User: The target is a thioredoxin from Archangium, with this sequence: MATIEIGKDDFKDIVSKEGIVILHWWAVWCGPCHSFSPVFEQASEQYPDIRFGKIDIEKEPELADAFAVRSLPTVMALRDGLMLFERAGELSAAELEELIRQVRALDMNEVRQRVVELRSQQ

The starting binder is a nanobody, numbered sequentially along its chain: QVQLVESGGGLVQAGDSLRLSCAASGRILVLLAFGWFRQAPGKERERVASINLTGSSTDYADSVKGRFTISRDNAKRTLYLQMNTLKPEDTAVYYCAAMLGDLSWYWGQGTQVTVSS

Where does it sit?

Model: It lies against a strand and the helices near the target's C-terminus, where nonpolar side chains mix with charged and polar ones. All structures and binding changes here come from computation, and no measurement confirms them.

User: The first round is V30E in CDR1. Val30 rests on the target's Gln102 and Leu106, and its backbone hydrogen-bonds to Gln102. What happens?

Model: It is predicted to be deleterious, and no reliable pose emerges. A charge is probably costly against this partly nonpolar surface.

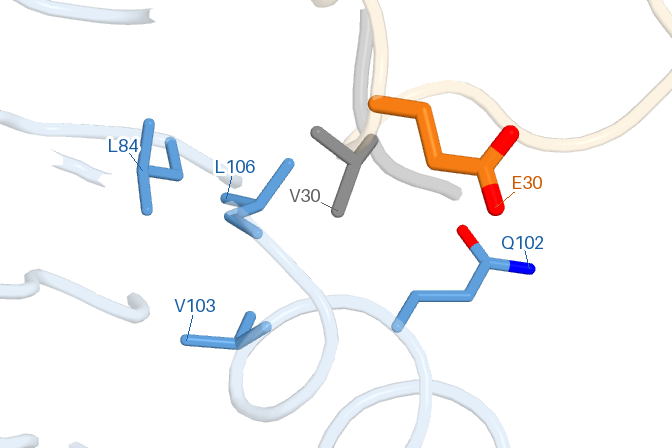
V30E laid onto the earlier pose near target Leu84, Gln102, Val103 and Leu106, with the old side chain gray, the new one orange and target residues blue. Here and below, any dashes link polar atoms that lie close in one sampled model; the description keeps to bonds found in a majority of the models.

User: What about L31A in CDR1, where Leu31 only grazes the target's Leu84?

Model: It scores below the starting design, with an uncertain pose. So slight a contact does not explain the loss.

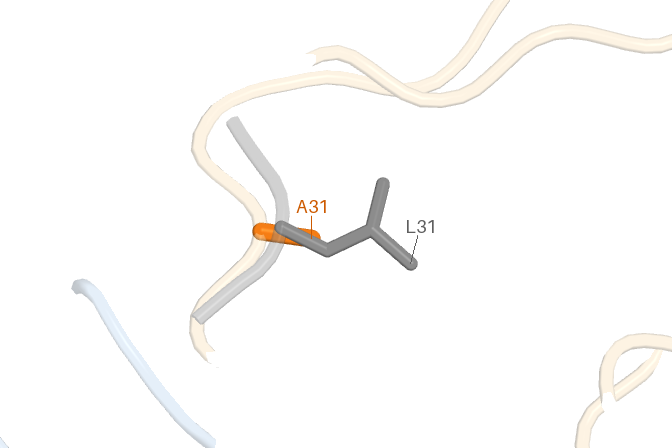
L31A, with no target residue near enough to draw.

User: In CDR3, Leu103 lies against the target's Glu110, Val111 and Arg114, with a backbone hydrogen bond to Arg114. How does L103D fare?

Model: It is a poorer predicted binder and cannot be placed reliably. Aspartate likely gives up nonpolar contact while bringing negative charge near Glu110.

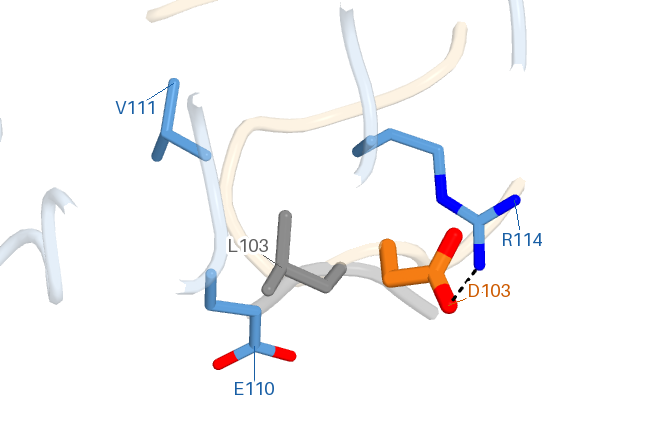
L103D beside target Glu110, Val111 and Arg114.

User: And L103R there, together with A33V in CDR1, where Ala33 brushes the target's Leu118?

Model: The pair is expected to hurt, and the pose is again unresolved. Arginine might be repelled by Arg114, but neither replacement is isolated.

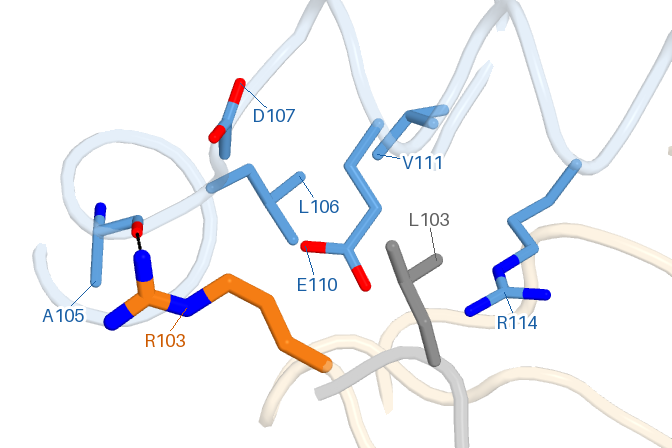
L103R near target Leu106, Asp107, Glu110, Val111 and Arg114.

User: Next comes V30T, with L53Y and S57Y in CDR2. Val30 has its original contacts, Leu53 covers the target's Met83, Leu84 and Phe85, and Ser57 skims its Gln122.

Model: This scores below the start, with no dependable pose. Added polarity or bulk could be responsible, though the three effects cannot be separated.

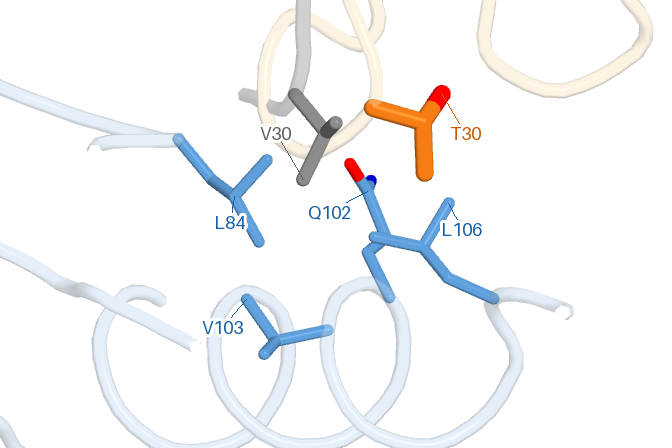
V30T laid onto the earlier pose near target Leu84, Gln102, Val103 and Leu106.

User: Ser50 in CDR2 has no lasting contact with the target. What does S50I do?

Model: It is predicted to be beneficial and becomes the current lead. Ile50 just reaches the target's Leu118, while binder Leu53 loses Leu84 and Thr54 loses Met83. A more nonpolar surface facing Leu118 may help, but these contacts explain little.

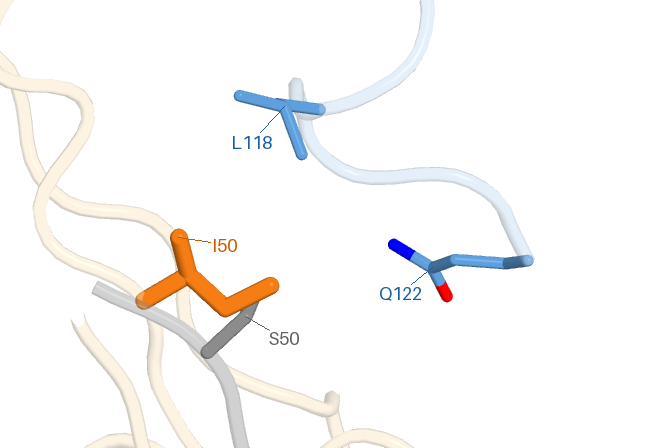
S50I near target Leu118 and Gln122.

User: How about R27M in CDR1, with G101R and L103F in CDR3? Arg27 grazes the target's Glu98, Gly101 grazes its Leu106, and Leu103 meets its Glu110 and Arg114.

Model: The combination is a poorer predicted binder than the current lead. The pose shifts, with binder Ile28 taking over from Leu29 on the target's Phe85. Met27 makes no stable contact, and Phe103 adds Val111 but lacks the backbone bond to Arg114. The new arginine reaches Leu106 yet sits near the target's own Arg101, so repulsion may contribute.

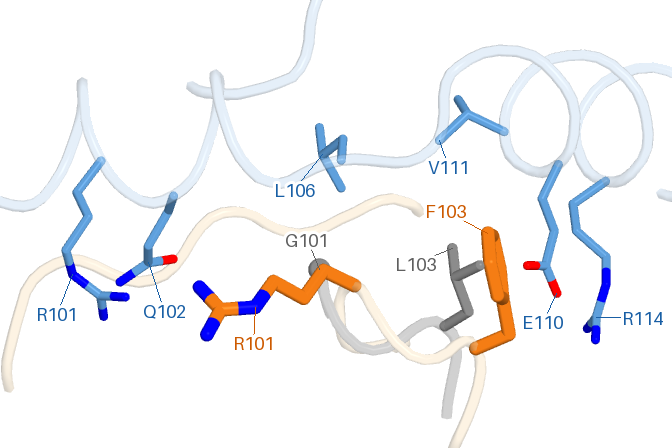
L103F and G101R near target Arg101, Leu106, Glu110, Val111 and Arg114.

User: What of A33F, at the alanine that brushes the target's Leu118?

Model: It scores above the current lead and is carried forward. Phe33 settles on the target's Val115 and Leu118, and in the shifted pose binder Val30 and Leu53 gain contact with the strand around Leu84. The ring probably covers nonpolar helix surface that alanine leaves open.

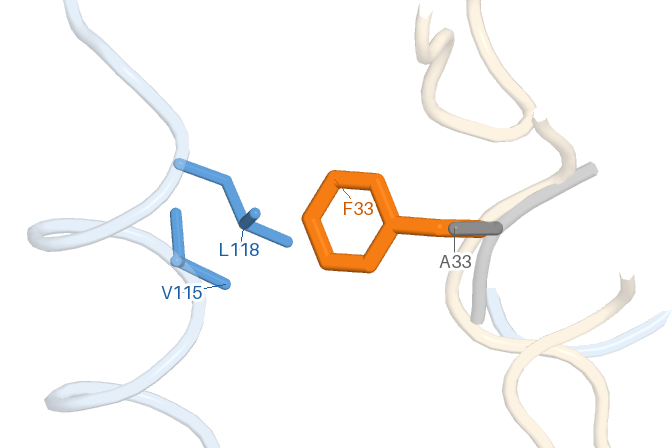
A33F against target Val115 and Leu118.

User: With Phe33 on the target's Val115 and Leu118, what does F33K give?

Model: It is predicted to be strongly deleterious, leaving no credible pose. Lysine removes the ring and would put positive charge near the target's Arg114, both plausible costs.

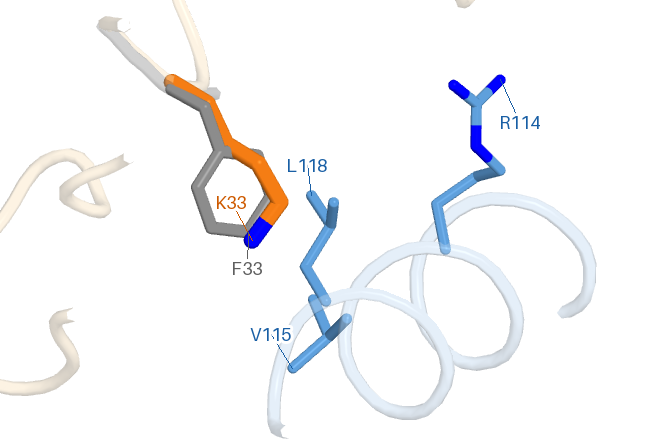
F33K laid onto the earlier pose near target Arg114, Val115 and Leu118.

User: Then L32H in CDR1 and D59L in CDR2? Leu32 contacts the target's Val111, and Asp59 lightly touches its Leu118 and Gln121.

Model: Together they score far below the current lead and cannot be positioned with confidence. Histidine may suit Leu32's nonpolar surroundings poorly, although D59L could share the blame.

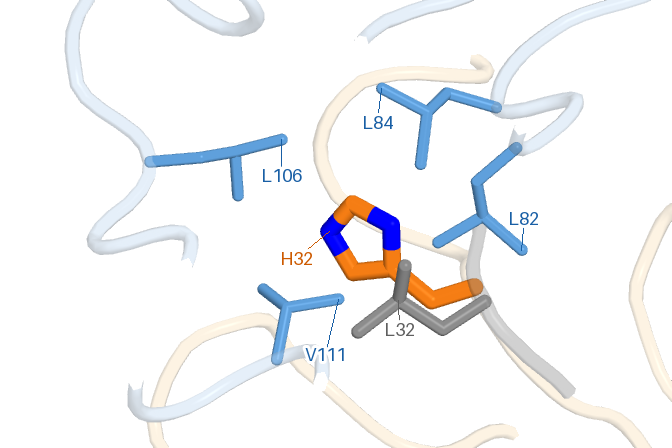
L32H laid onto the earlier pose near target Leu82, Leu84, Leu106 and Val111.

User: Val30 now nestles among the target's Leu84, Gln102, Val103 and Leu106, keeping its backbone bond. How does V30N do?

Model: It is a much poorer predicted binder, without a settled pose. The amide would probably lack hydrogen-bond partners in this largely nonpolar hollow.

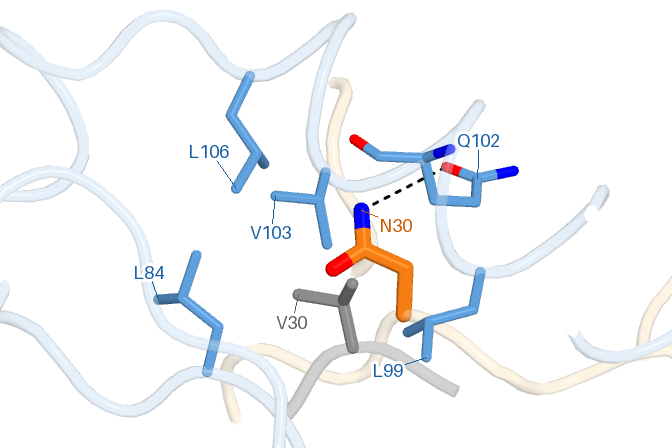
V30N among target Leu84, Leu99, Gln102, Val103 and Leu106.

User: And V30L, in the same hollow?

Model: It is expected to hurt. Leu30 touches the same target residues and binder Leu32 gains Leu84, but the backbone bond to Gln102 disappears. Taken with the other variants here, this suggests that the hollow favors a side chain both nonpolar and compact.

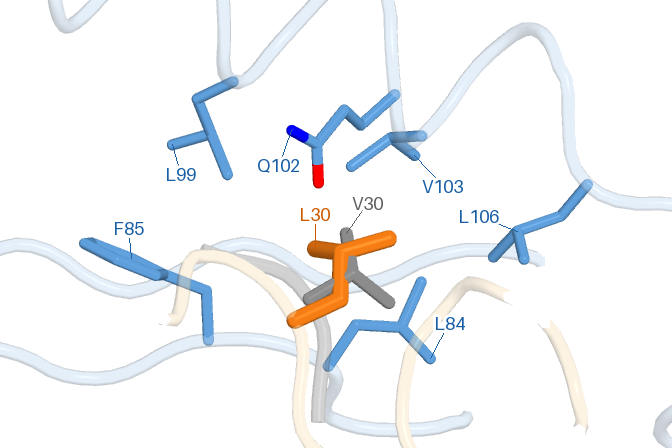
V30L among target Leu84, Phe85, Leu99, Gln102, Val103 and Leu106.

User: What about L32F alone, replacing the leucine on the target's Val111?

Model: It scores far below the current lead, and its placement is uncertain. Phenylalanine is nonpolar too, so shape is the likelier problem: a rigid ring, histidine's included, may not fit here.

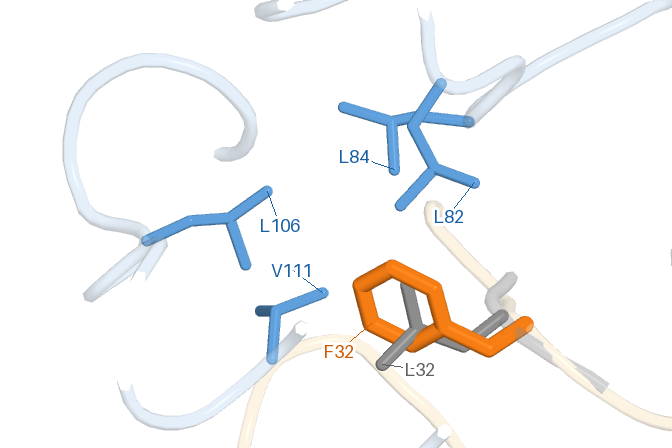
L32F near target Leu82, Leu84, Leu106 and Val111.

User: Another round combines I28V in CDR1, N52L in CDR2 and L103F. Ile28 skims the target's Phe85, Asn52 has no regular partner, and Leu103 lies on the target's Glu110 and Val111, backbone-bonded to Arg114.

Model: The set is predicted to be beneficial and becomes the current lead. In a shifted pose, Val28 meets the target's Phe85, Glu95 and Leu99, and its backbone bonds to Gln102. Leu52 grazes Val115 and Arg119, while Phe103 keeps leucine's contacts and also lies along Arg114.

Elsewhere, binder Arg27 gains a salt bridge to Glu95 and a backbone bond to Arg87, while Leu31 and Leu53 lose contacts with the target strand. Better seating of CDR1 may explain the gain, but no replacement earns individual credit, and L103F also appears in a losing combination.

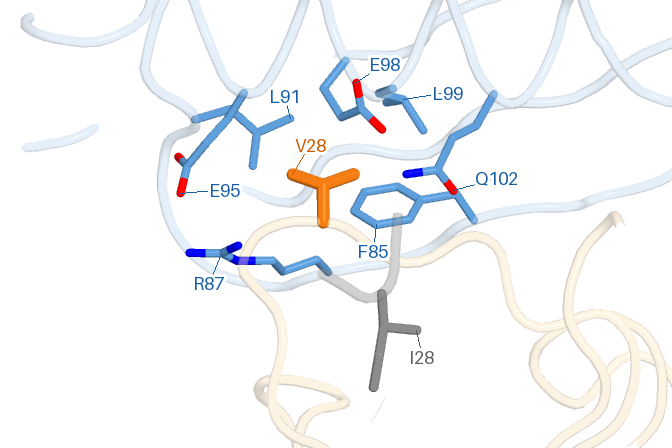
I28V, with the old binder laid onto the new pose, near target Phe85, Glu95, Leu99 and Gln102.

User: What about L29A in CDR1 with T54V in CDR2? Leu29 brushes the target's Phe85 and Gln102, and Thr54 lies along its strand from Met83 to Glu86.

Model: This is a better predicted binder, so both are kept. Ala29 retains the light contacts. Val54 meets the target's Val111 and Val115 and pairs its backbone with Met83. Binder Leu31 regains a backbone bond with Leu84, while Arg27 loses its recent bonds. Closer pairing with the strand plausibly outweighs that loss, though the two replacements are not separated.

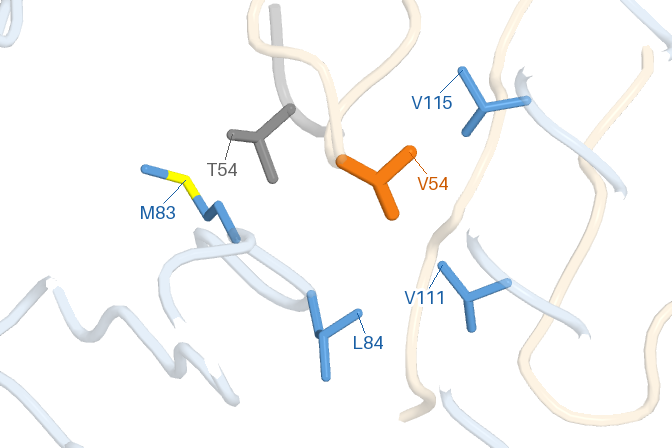
T54V, with the old binder laid onto the new pose, near target Met83, Leu84, Val111 and Val115.

User: Met99 in CDR3 makes only glancing contact with the target's Arg114. What does M99L do?

Model: It is expected to hurt greatly. Leu99 presses on Arg114, and binder Leu52 and Trp105 gain contacts, but Leu32 loses the target's Val111 and Phe33 loses Arg114 and Val115. The branched side chain may unseat these CDR1 residues.

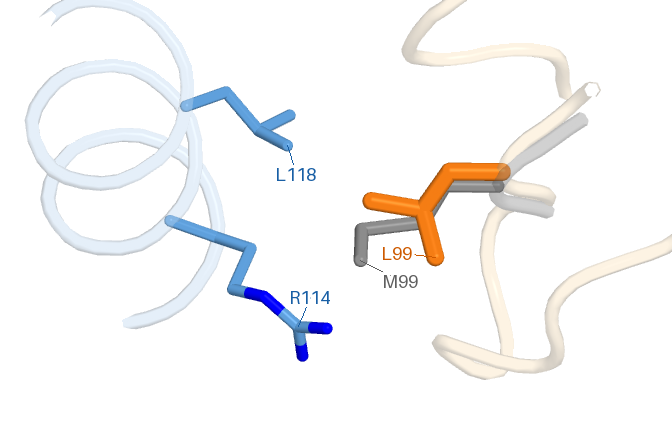
M99L near target Arg114 and Leu118.

User: And G55D in CDR2, where Gly55 has no consistent target contact?

Model: It scores above the current lead and takes its place. Asp55 forms a salt bridge with the target's Arg119, and binder Leu52 comes to rest on Val115. The complementary charge likely steadies this loop.

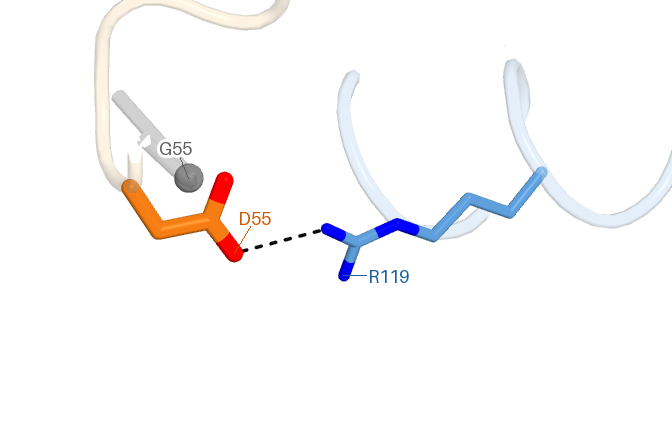
G55D beside target Arg119.

User: Which design comes out best overall?

Model: That one, carrying I28V, L29A, A33F, S50I, N52L, T54V, G55D and L103F. It is a far better predicted binder than the start, with a confidently modelled interface. Its sequence is: QVQLVESGGGLVQAGDSLRLSCAASGRVAVLLFFGWFRQAPGKERERVAIILLVDSSTDYADSVKGRFTISRDNAKRTLYLQMNTLKPEDTAVYYCAAMLGDFSWYWGQGTQVTVSS

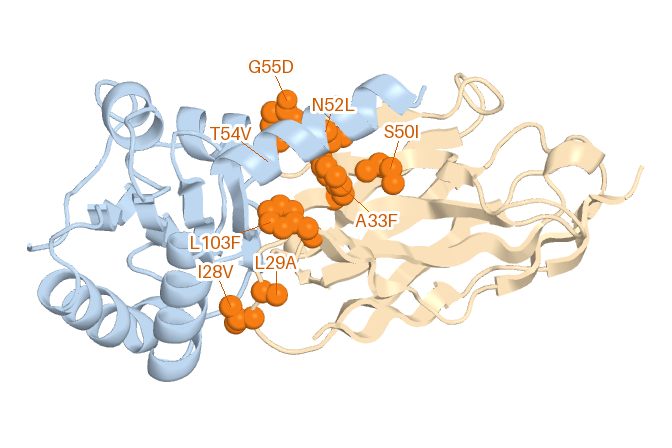
The final complex, with the target pale blue, the binder pale orange and side chains that differ from the start as orange spheres.

User: So what does this target want from a binder?

Model: The predictions favor a nonpolar center. Compact valines at binder positions 28 and 30 sit by the target's Phe85 and Leu84, both backbone-bonded to Gln102. Leu32 meets the target's Val111, while binder Phe33, Ile50 and Leu52 cover the helix around Val115 and Leu118. Binder Leu31 and Val54 pair backbones with the target strand, Leu53 rests on it, and position 103 suits leucine or, in the final setting, phenylalanine.

Around that center, the models favor complementary charges, such as binder Asp55 with target Arg119 and framework Arg72 with target Glu86. They disfavor polar or larger residues at binder position 30, rings at 32, lysine at 33 and charge at 103. Leu31 and Met99 are also best kept, since replacing either is predicted to hurt despite their slight side-chain contact.